# A nanobody against an archaeal Ig-like domain

A tryptophan lies on a β-strand of the target, a bacterial Ig-like domain-containing protein from Thermococcus, offering its broad indole ring amid mostly polar and charged neighbours. The binder is a 124-residue nanobody, numbered sequentially rather than by an antibody scheme. All structures and effects described here are unverified predictions from a structural model.

Target sequence: MKIIKVPSKDSVGIIPYGSPPEVELEIQVKQRKGELILWVTNPNTTKVEIDNEVELYEYIGYWQKLDPGIVFLRKRIVLIPGETIEQKLPLELPPGRYRVVKHAYVNGARVRVEKEFTVR

Starting binder: QVQLVESGGGLVQAGGSLRLSCAASRRISSFASLAWFRQAPGKEREFVAKIITEINFPTYGDSVKGRFTISRDKGKNTVYLQMDSLKPEDTAVYYCAASRTVRGLRVGDEDDYWGQGTQVTVSS

Co-folded model of the target and the binder:
Amino acid sequence: MKIIKVPSKDSVGIIPYGSPPEVELEIQVKQRKGELILWVTNPNTTKVEIDNEVELYEYIGYWQKLDPGIVFLRKRIVLIPGETIEQKLPLELPPGRYRVVKHAYVNGARVRVEKEFTVR
Amino acid sequence: QVQLVESGGGLVQAGGSLRLSCAASRRISSFASLAWFRQAPGKEREFVAKIITEINFPTYGDSVKGRFTISRDKGKNTVYLQMDSLKPEDTAVYYCAASRTVRGLRVGDEDDYWGQGTQVTVSS
Repeated sequence: MKIIKVPSKDSVGIIPYGSPPEVELEIQVKQRKGELILWVTNPNTTKVEIDNEVELYEYIGYWQKLDPGIVFLRKRIVLIPGETIEQKLPLELPPGRYRVVKHAYVNGARVRVEKEFTVR
Repeated sequence: QVQLVESGGGLVQAGGSLRLSCAASRRISSFASLAWFRQAPGKEREFVAKIITEINFPTYGDSVKGRFTISRDKGKNTVYLQMDSLKPEDTAVYYCAASRTVRGLRVGDEDDYWGQGTQVTVSS
């Protein structure tokens, strides 16, 4: 998963790969029957804290935040380098274009990490 | 009883390549994750690469991203680590690891299995 956002249409805002955030998360998402599954891996050389919460968006000509009706315990999860957490959400998404958002914490700073995925 | 046996280590000059192999005594498809770690003298064990078997998706530690490639061959029951553009800093004992859980691969975890390691030495 790529963390760096690139401005979409004009390339004018393409930022050189030279000053990315110091934290990355590898996020993978798969829709199974009745479950949306997230795998979040820490590829960094140091531990990372992440929120338990998962935000979800659907593209319908613009990104619309979804309310899946899931209550997340307010807790932080510590991932050591190479660790993966698996989160199974009781959701059946229709075919479409989606985005998940996880928040990570580095030296007290909150970092937004996004992953786009498609359900067919 | 799960045994993992690494091979392919050795001495190589900086800029060179090596391919490590890890033969498993059980089907590698039965594990939730497969990984490579390394440990240099006087340093802590470092994450190198991991595959989540359900989705066959690799993740790489930041220090090796772009240079190393993890793969597997289910027919040969083997996990590989292709190491390109090697640097002296890559000198370490490399360990193959497998876990019955996606989260695992912690020292001392009963669901985790580790090989004995293979030495890689990268000279200037």

At the outset, binder Ile52, Glu54 and Ile55 in CDR2, with Val102 in CDR3, surround that tryptophan, the target's Trp39. Each variant is compared with the parent sequence, meaning the best design so far.

## 1. L34M/T101I/V107I

Variant L34M/T101I/V107I is predicted to be a compromised binder. Position 34 in CDR1 and positions 101 and 107 in CDR3 make no lasting contact with the target, before or after. Binder Val102 gains a contact with target Glu86, but the interface does not explain the loss.

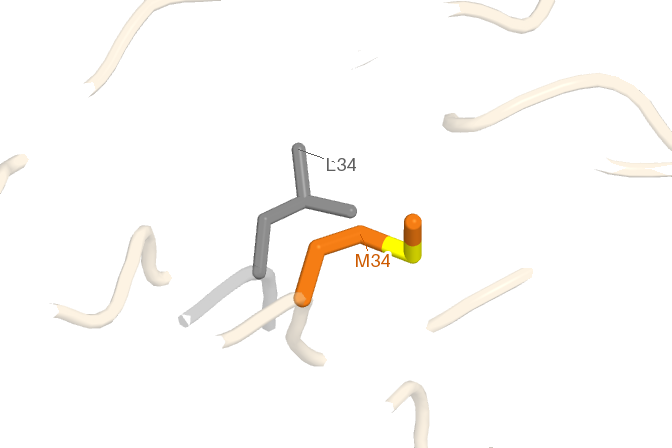
The L34M site, with no target residue near enough to draw; close-ups show old side chains in gray, new ones in orange and target residues in blue. Only one of the repeated predictions is pictured each time, with dashes for its possible hydrogen bonds; a bond that most other predictions lack is treated as absent in the text.

## 2. F57N/V102H/R106H

F57N/V102H/R106H loosens the binder's modelled hold. In CDR2, Phe57 lies against target Glu26 and Gln28, whereas asparagine offers only a backbone hydrogen bond to Gln28. His102 adds a hydrogen bond to target Glu86, but His106 gives up the salt bridge to target Glu83. The new polar bonds may not repay the lost ring and charge pair.

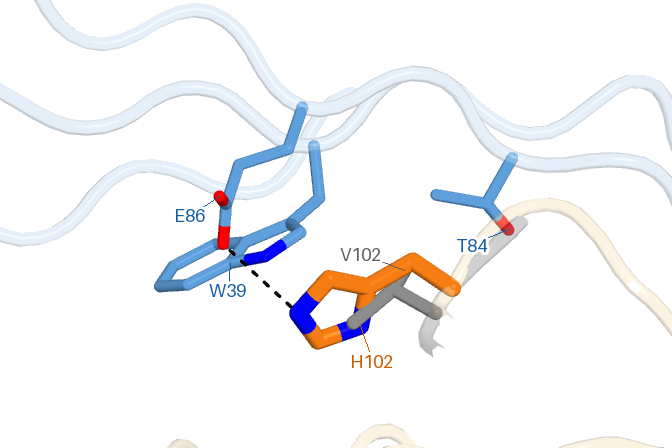
V102H beside target Trp39, Thr84 and Glu86.

## 3. I52H/E54F/F57Y

For I52H/E54F/F57Y, the computed verdict is strongly destabilizing for binding. The model cannot place this variant reliably. Two changes put rings where the parent meets target Trp39, and one of them removes Glu54's salt bridge to target Arg32. Crowding and lost charge pairing are plausible causes.

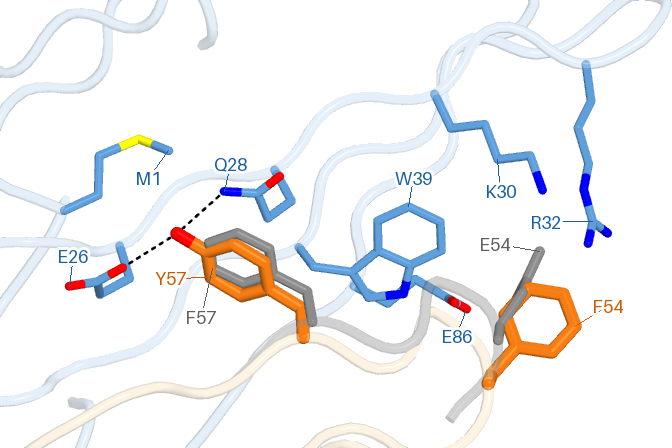
E54F and F57Y with target residues including Glu26, Gln28, Arg32 and Trp39.

## 4. I55Y/F57K/R106K

Calculations indicate that I55Y/F57K/R106K disfavors complex formation. Tyr55 keeps isoleucine's contacts with target Gln28 and Trp39, and Lys106 preserves the salt bridge to target Glu83. Lys57, like asparagine earlier, trades the ring's packing for a backbone hydrogen bond, making it the likeliest liability.

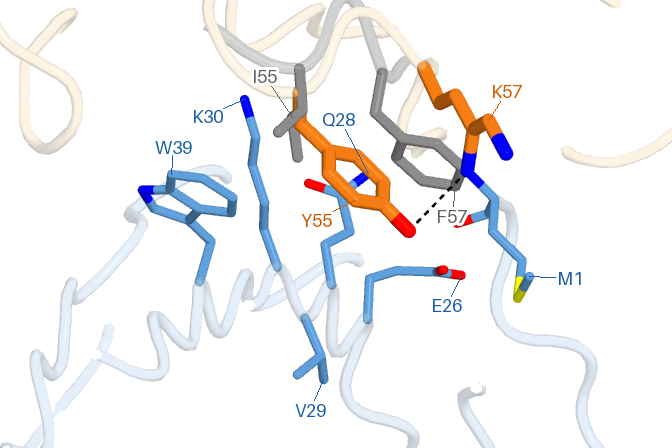
I55Y and F57K near target Glu26, Gln28, Lys30 and Trp39.

## 5. I52V/E54M/V102L

The I52V/E54M/V102L variant is expected to bind more weakly than the parent sequence. Val52 and Leu102 both touch target Thr84 but leave Trp39. Met54 stays against the indole yet cannot pair with target Arg32. Hydrophobic side chains alone apparently do not ensure a fit around the ring.

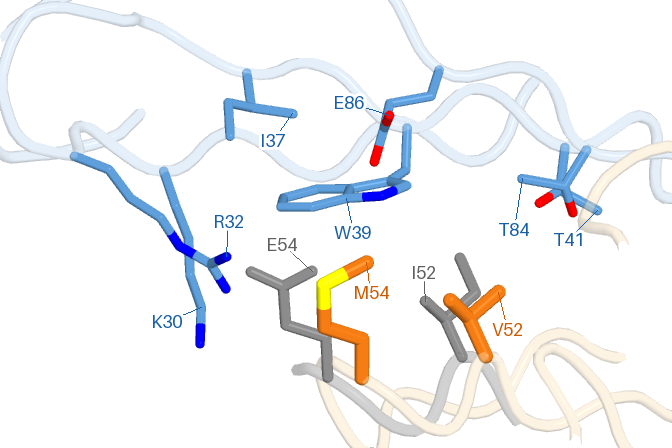
E54M and I52V around target Arg32, Trp39 and Thr84.

## 6. A32M/S99T/D112T

With A32M/S99T/D112T, the binder likely ranks above the parent sequence. Ala32 in CDR1 makes no steady contact, while the longer, flexible methionine reaches target Trp39, Thr84 and Glu86. Positions 99 and 112 in CDR3 remain off the interface.

The pose also shifts, bringing binder Glu54 and Ile55 against target Lys30 at the cost of hydrogen bonds from binder Asp62 and Arg103. Filling space beside the indole is a reasonable explanation, although Met32 is not tested alone. All three changes carry forward.

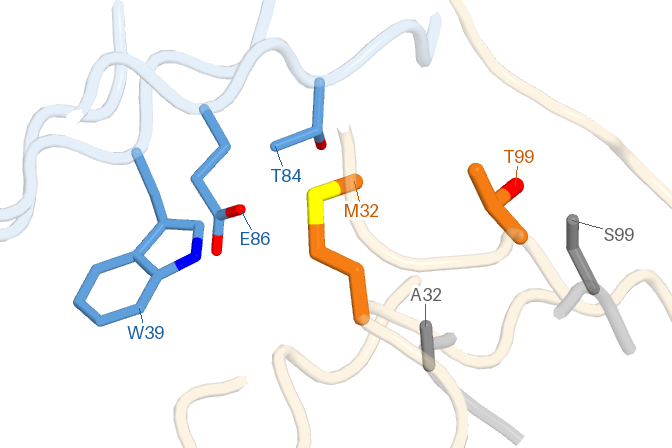
A32M and S99T, with target Trp39, Thr84 and Glu86.

## 7. L105D/V107I/E110T

Variant L105D/V107I/E110T behaves in the model as an improved binder. In the shifted pose, binder Glu110 sits near target Glu83, and neutral threonine removes that pairing of like charges. Position 107 now lies at the interface, where isoleucine keeps valine's contacts with target Ile77 and Gln87 but not Ile85. Asp105 gives up leucine's contact with target Lys88. Relief of repulsion may account for the gain, and this variant becomes the parent.

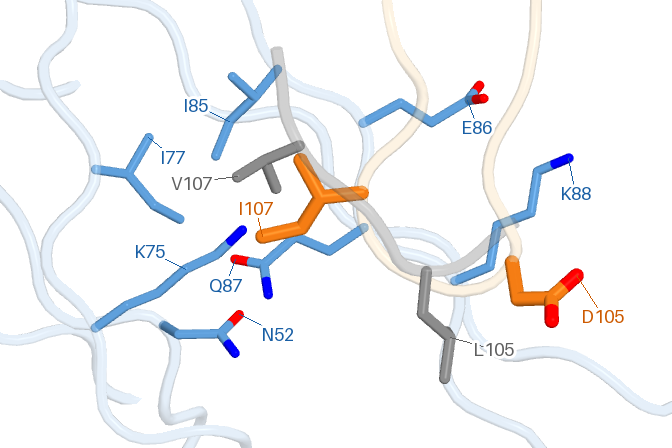
V107I and L105D near target Ile77, Ile85, Gln87 and Lys88.

## 8. T101I/D111E

T101I/D111E tightens the predicted hold. Thr101 only grazes target Glu86, whereas isoleucine rests against it, presumably using the nonpolar stem of the glutamate. Position 111 stays clear of the target, and binder Arg106 gains a contact with target Pro90. Ile101 touched nothing in the first variant, so its usefulness probably depends on the shifted pose. Both changes are kept.

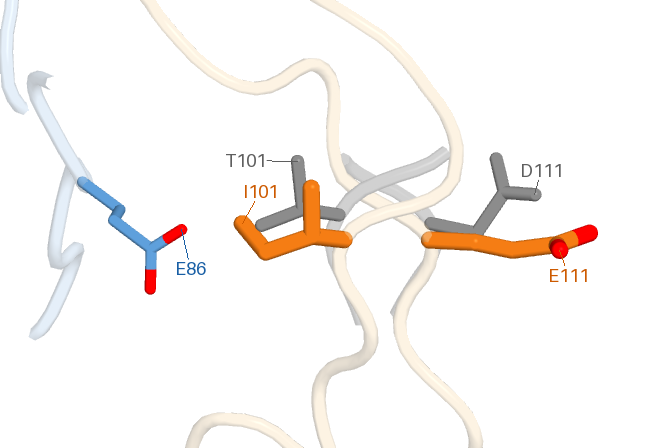
T101I and D111E, with target Glu86.

## 9. I101E/I107T/T112D

The modelled verdict on I101E/I107T/T112D is destabilizing for binding. Glu101 no longer touches the like-charged target Glu86, Thr107 leaves target Ile77 and Gln87, and position 112 remains out of contact.

The pose shifts, and binder Arg106 regains its salt bridge to target Glu83. However, the parent's backbone hydrogen bonds, from binder Arg106 to target Lys88 and binder Gly108 to target Glu86, disappear. The two isoleucines may help seat CDR3 along this strand.

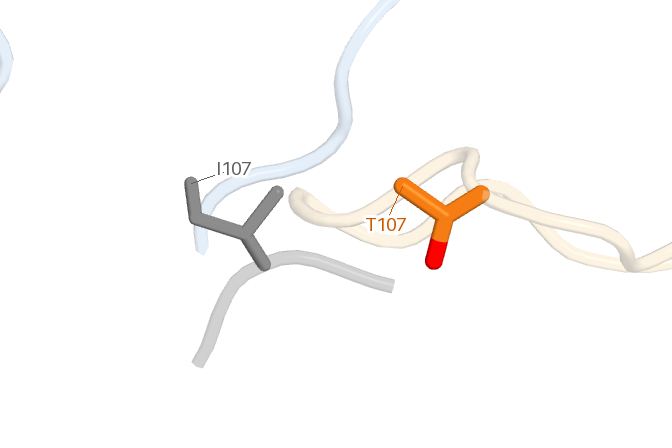
I107T, with the old binder laid onto the new pose and no target residue near enough to draw.

## 10. M32S/D105L

Calculations suggest that M32S/D105L strongly disfavors the complex. Serine lacks methionine's reach to target Trp39 and Thr84. Leu105 finds target Ile85 and Gln87, but binder Arg106 loses its hold on target Lys88 and Pro90. Both an emptied space beside the indole and a rearranged CDR3 could contribute.

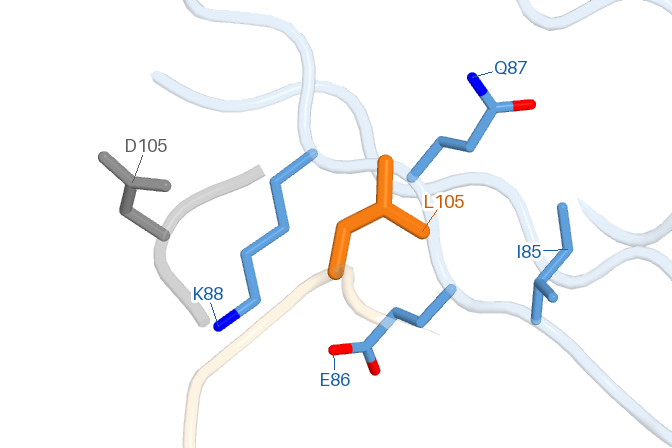
D105L near target Ile85, Gln87 and Lys88, with the old binder laid onto the new pose.

## 11. M32F/F57T/I107N

The M32F/F57T/I107N variant is predicted to bind far more weakly than its parent. Phe32 retains methionine's partners and adds target Glu86. Thr57, however, loses target Glu26, while Asn107 leaves target Ile77 and Gln87 and merely brushes Lys75. The CDR3 backbone bonds vanish again. These losses prevent any separate judgment of phenylalanine at 32.

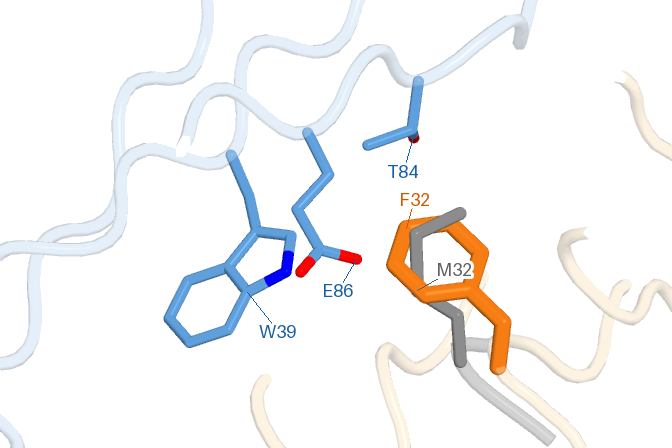
M32F beside target Trp39, Thr84 and Glu86.

## 12. E54Q/I55S/G108R

With E54Q/I55S/G108R, the binder probably falls below the parent sequence. Gln54 still hydrogen-bonds to target Arg32 but cannot form the parent's salt bridges to Lys30 and Arg32. Ser55 scarcely reaches target Gln28 and Trp39. Arg108 keeps its backbone bond and adds a salt bridge to target Glu86, though it also approaches the positive target Lys88. That mixed gain seems insufficient to offset the CDR2 losses.

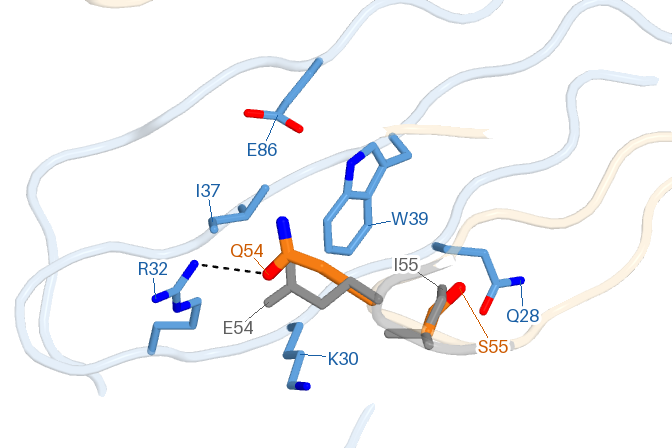
E54Q and I55S near target Gln28, Lys30, Arg32 and Trp39.

## 13. E54I/I101A

Variant E54I/I101A emerges from the model as a severely compromised binder. Ile54 touches target Trp39 but forfeits the salt bridges, and Ala101 falls short of target Glu86. The CDR3 backbone bonds are also lost, so two separate parts of the interface appear to suffer together.

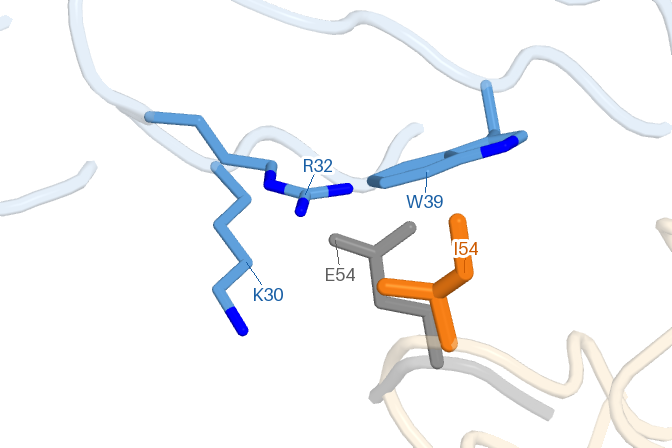
E54I beside target Lys30, Arg32 and Trp39.

## 14. E54G/F57Y

E54G/F57Y leaves the computed hold looser. Tyr57 preserves the ring's contacts and adds hydrogen bonds to target Glu26, Gln28 and the Met1 backbone. Gly54 makes a backbone hydrogen bond to target Arg32, but has no side chain for charge pairing or for covering Trp39. The loss at 54 probably outweighs whatever tyrosine offers.

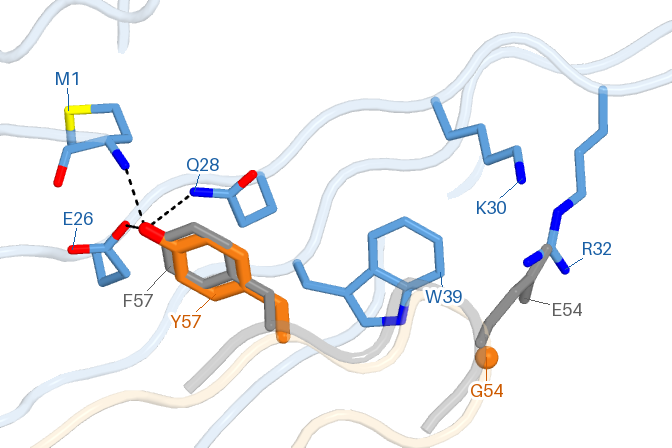
F57Y and E54G with target Met1, Glu26, Gln28, Lys30, Arg32 and Trp39.

## 15. E54M/T59P/R106K

For E54M/T59P/R106K, the predicted verdict is strongly destabilizing for binding. No dependable pose emerges, so only the parent's contacts offer clues. Methionine again removes the charge at 54. Proline may distort the CDR2 backbone where Thr59 meets target Glu26, Thr41 and Pro43, while lysine replaces the arginine lying against target Pro90.

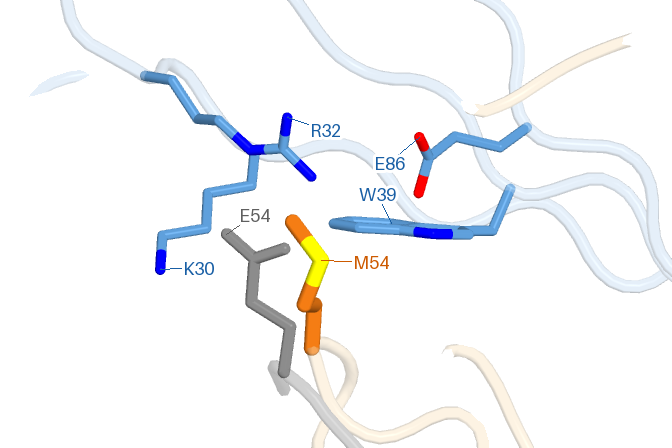
E54M near target Lys30, Arg32 and Trp39, with the variant laid onto the parent's pose.

## 16. K50N/I52F

Calculations indicate that K50N/I52F greatly disfavors complex formation. Here too the binder's position is uncertain. In the parent, Lys50 of CDR2 hydrogen-bonds to target Thr84 and the Gly82 backbone, a reach asparagine may lack. Phenylalanine at 52, like histidine before it, may be too bulky beside target Trp39.

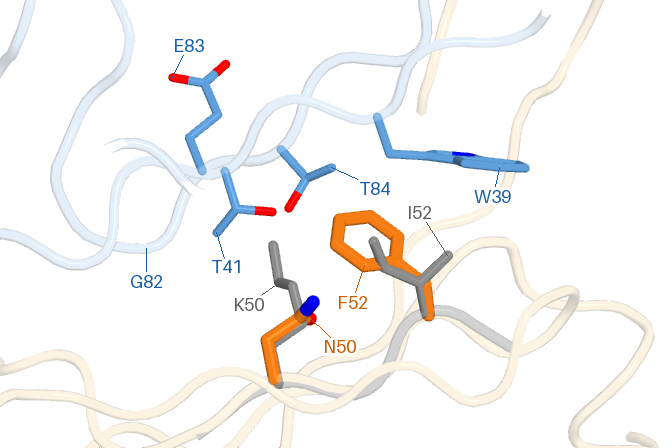
I52F and K50N near target Trp39, Gly82 and Thr84, with the variant laid onto the parent's pose.

## What the target asks of a binder

The best design is variant 8, which carries A32M/S99T/T101I/L105D/V107I/E110T/D111E/D112T. It is predicted to bind far better than the starting nanobody, with a confidently modelled interface.

Final binder: QVQLVESGGGLVQAGGSLRLSCAASRRISSFMSLAWFRQAPGKEREFVAKIITEINFPTYGDSVKGRFTISRDKGKNTVYLQMDSLKPEDTAVYYCAATRIVRGDRIGDTETYWGQGTQVTVSS

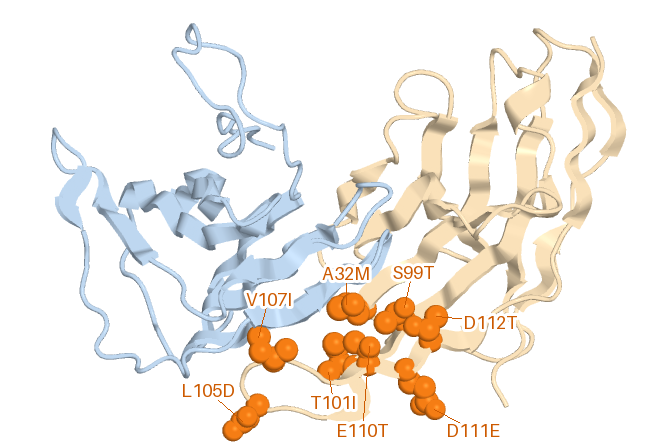
The final complex, with the target pale blue, the binder pale orange and side chains that differ from the start as orange spheres.

Because changes always come in groups, preferences at single positions are inferences. The predictions favor a close nonpolar collar around target Trp39, supplied by binder Met32, Ile52 and Ile55. They also favor an acid at 54, facing target Lys30 and Arg32. Every variant that replaces this glutamate fares worse, despite its proximity to target Glu86.

Nearby, the favored binder has an aromatic ring at 57 over target Glu26 and Gln28, threonine at 59, and a long hydrogen-bond donor, Lys50, reaching target Gly82 and Thr84. In CDR3, isoleucines at 101 and 107 accompany backbone bonding from binder residues 106 and 108 to target Lys88 and Glu86.

The predictions argue against rings at 52, short side chains at 32 and 55, polar replacements for the isoleucines at 101 and 107, and an acid at 110 near target Glu83. In these models, an added hydrogen bond or salt bridge does not make up for losing the established packing and charge pairs.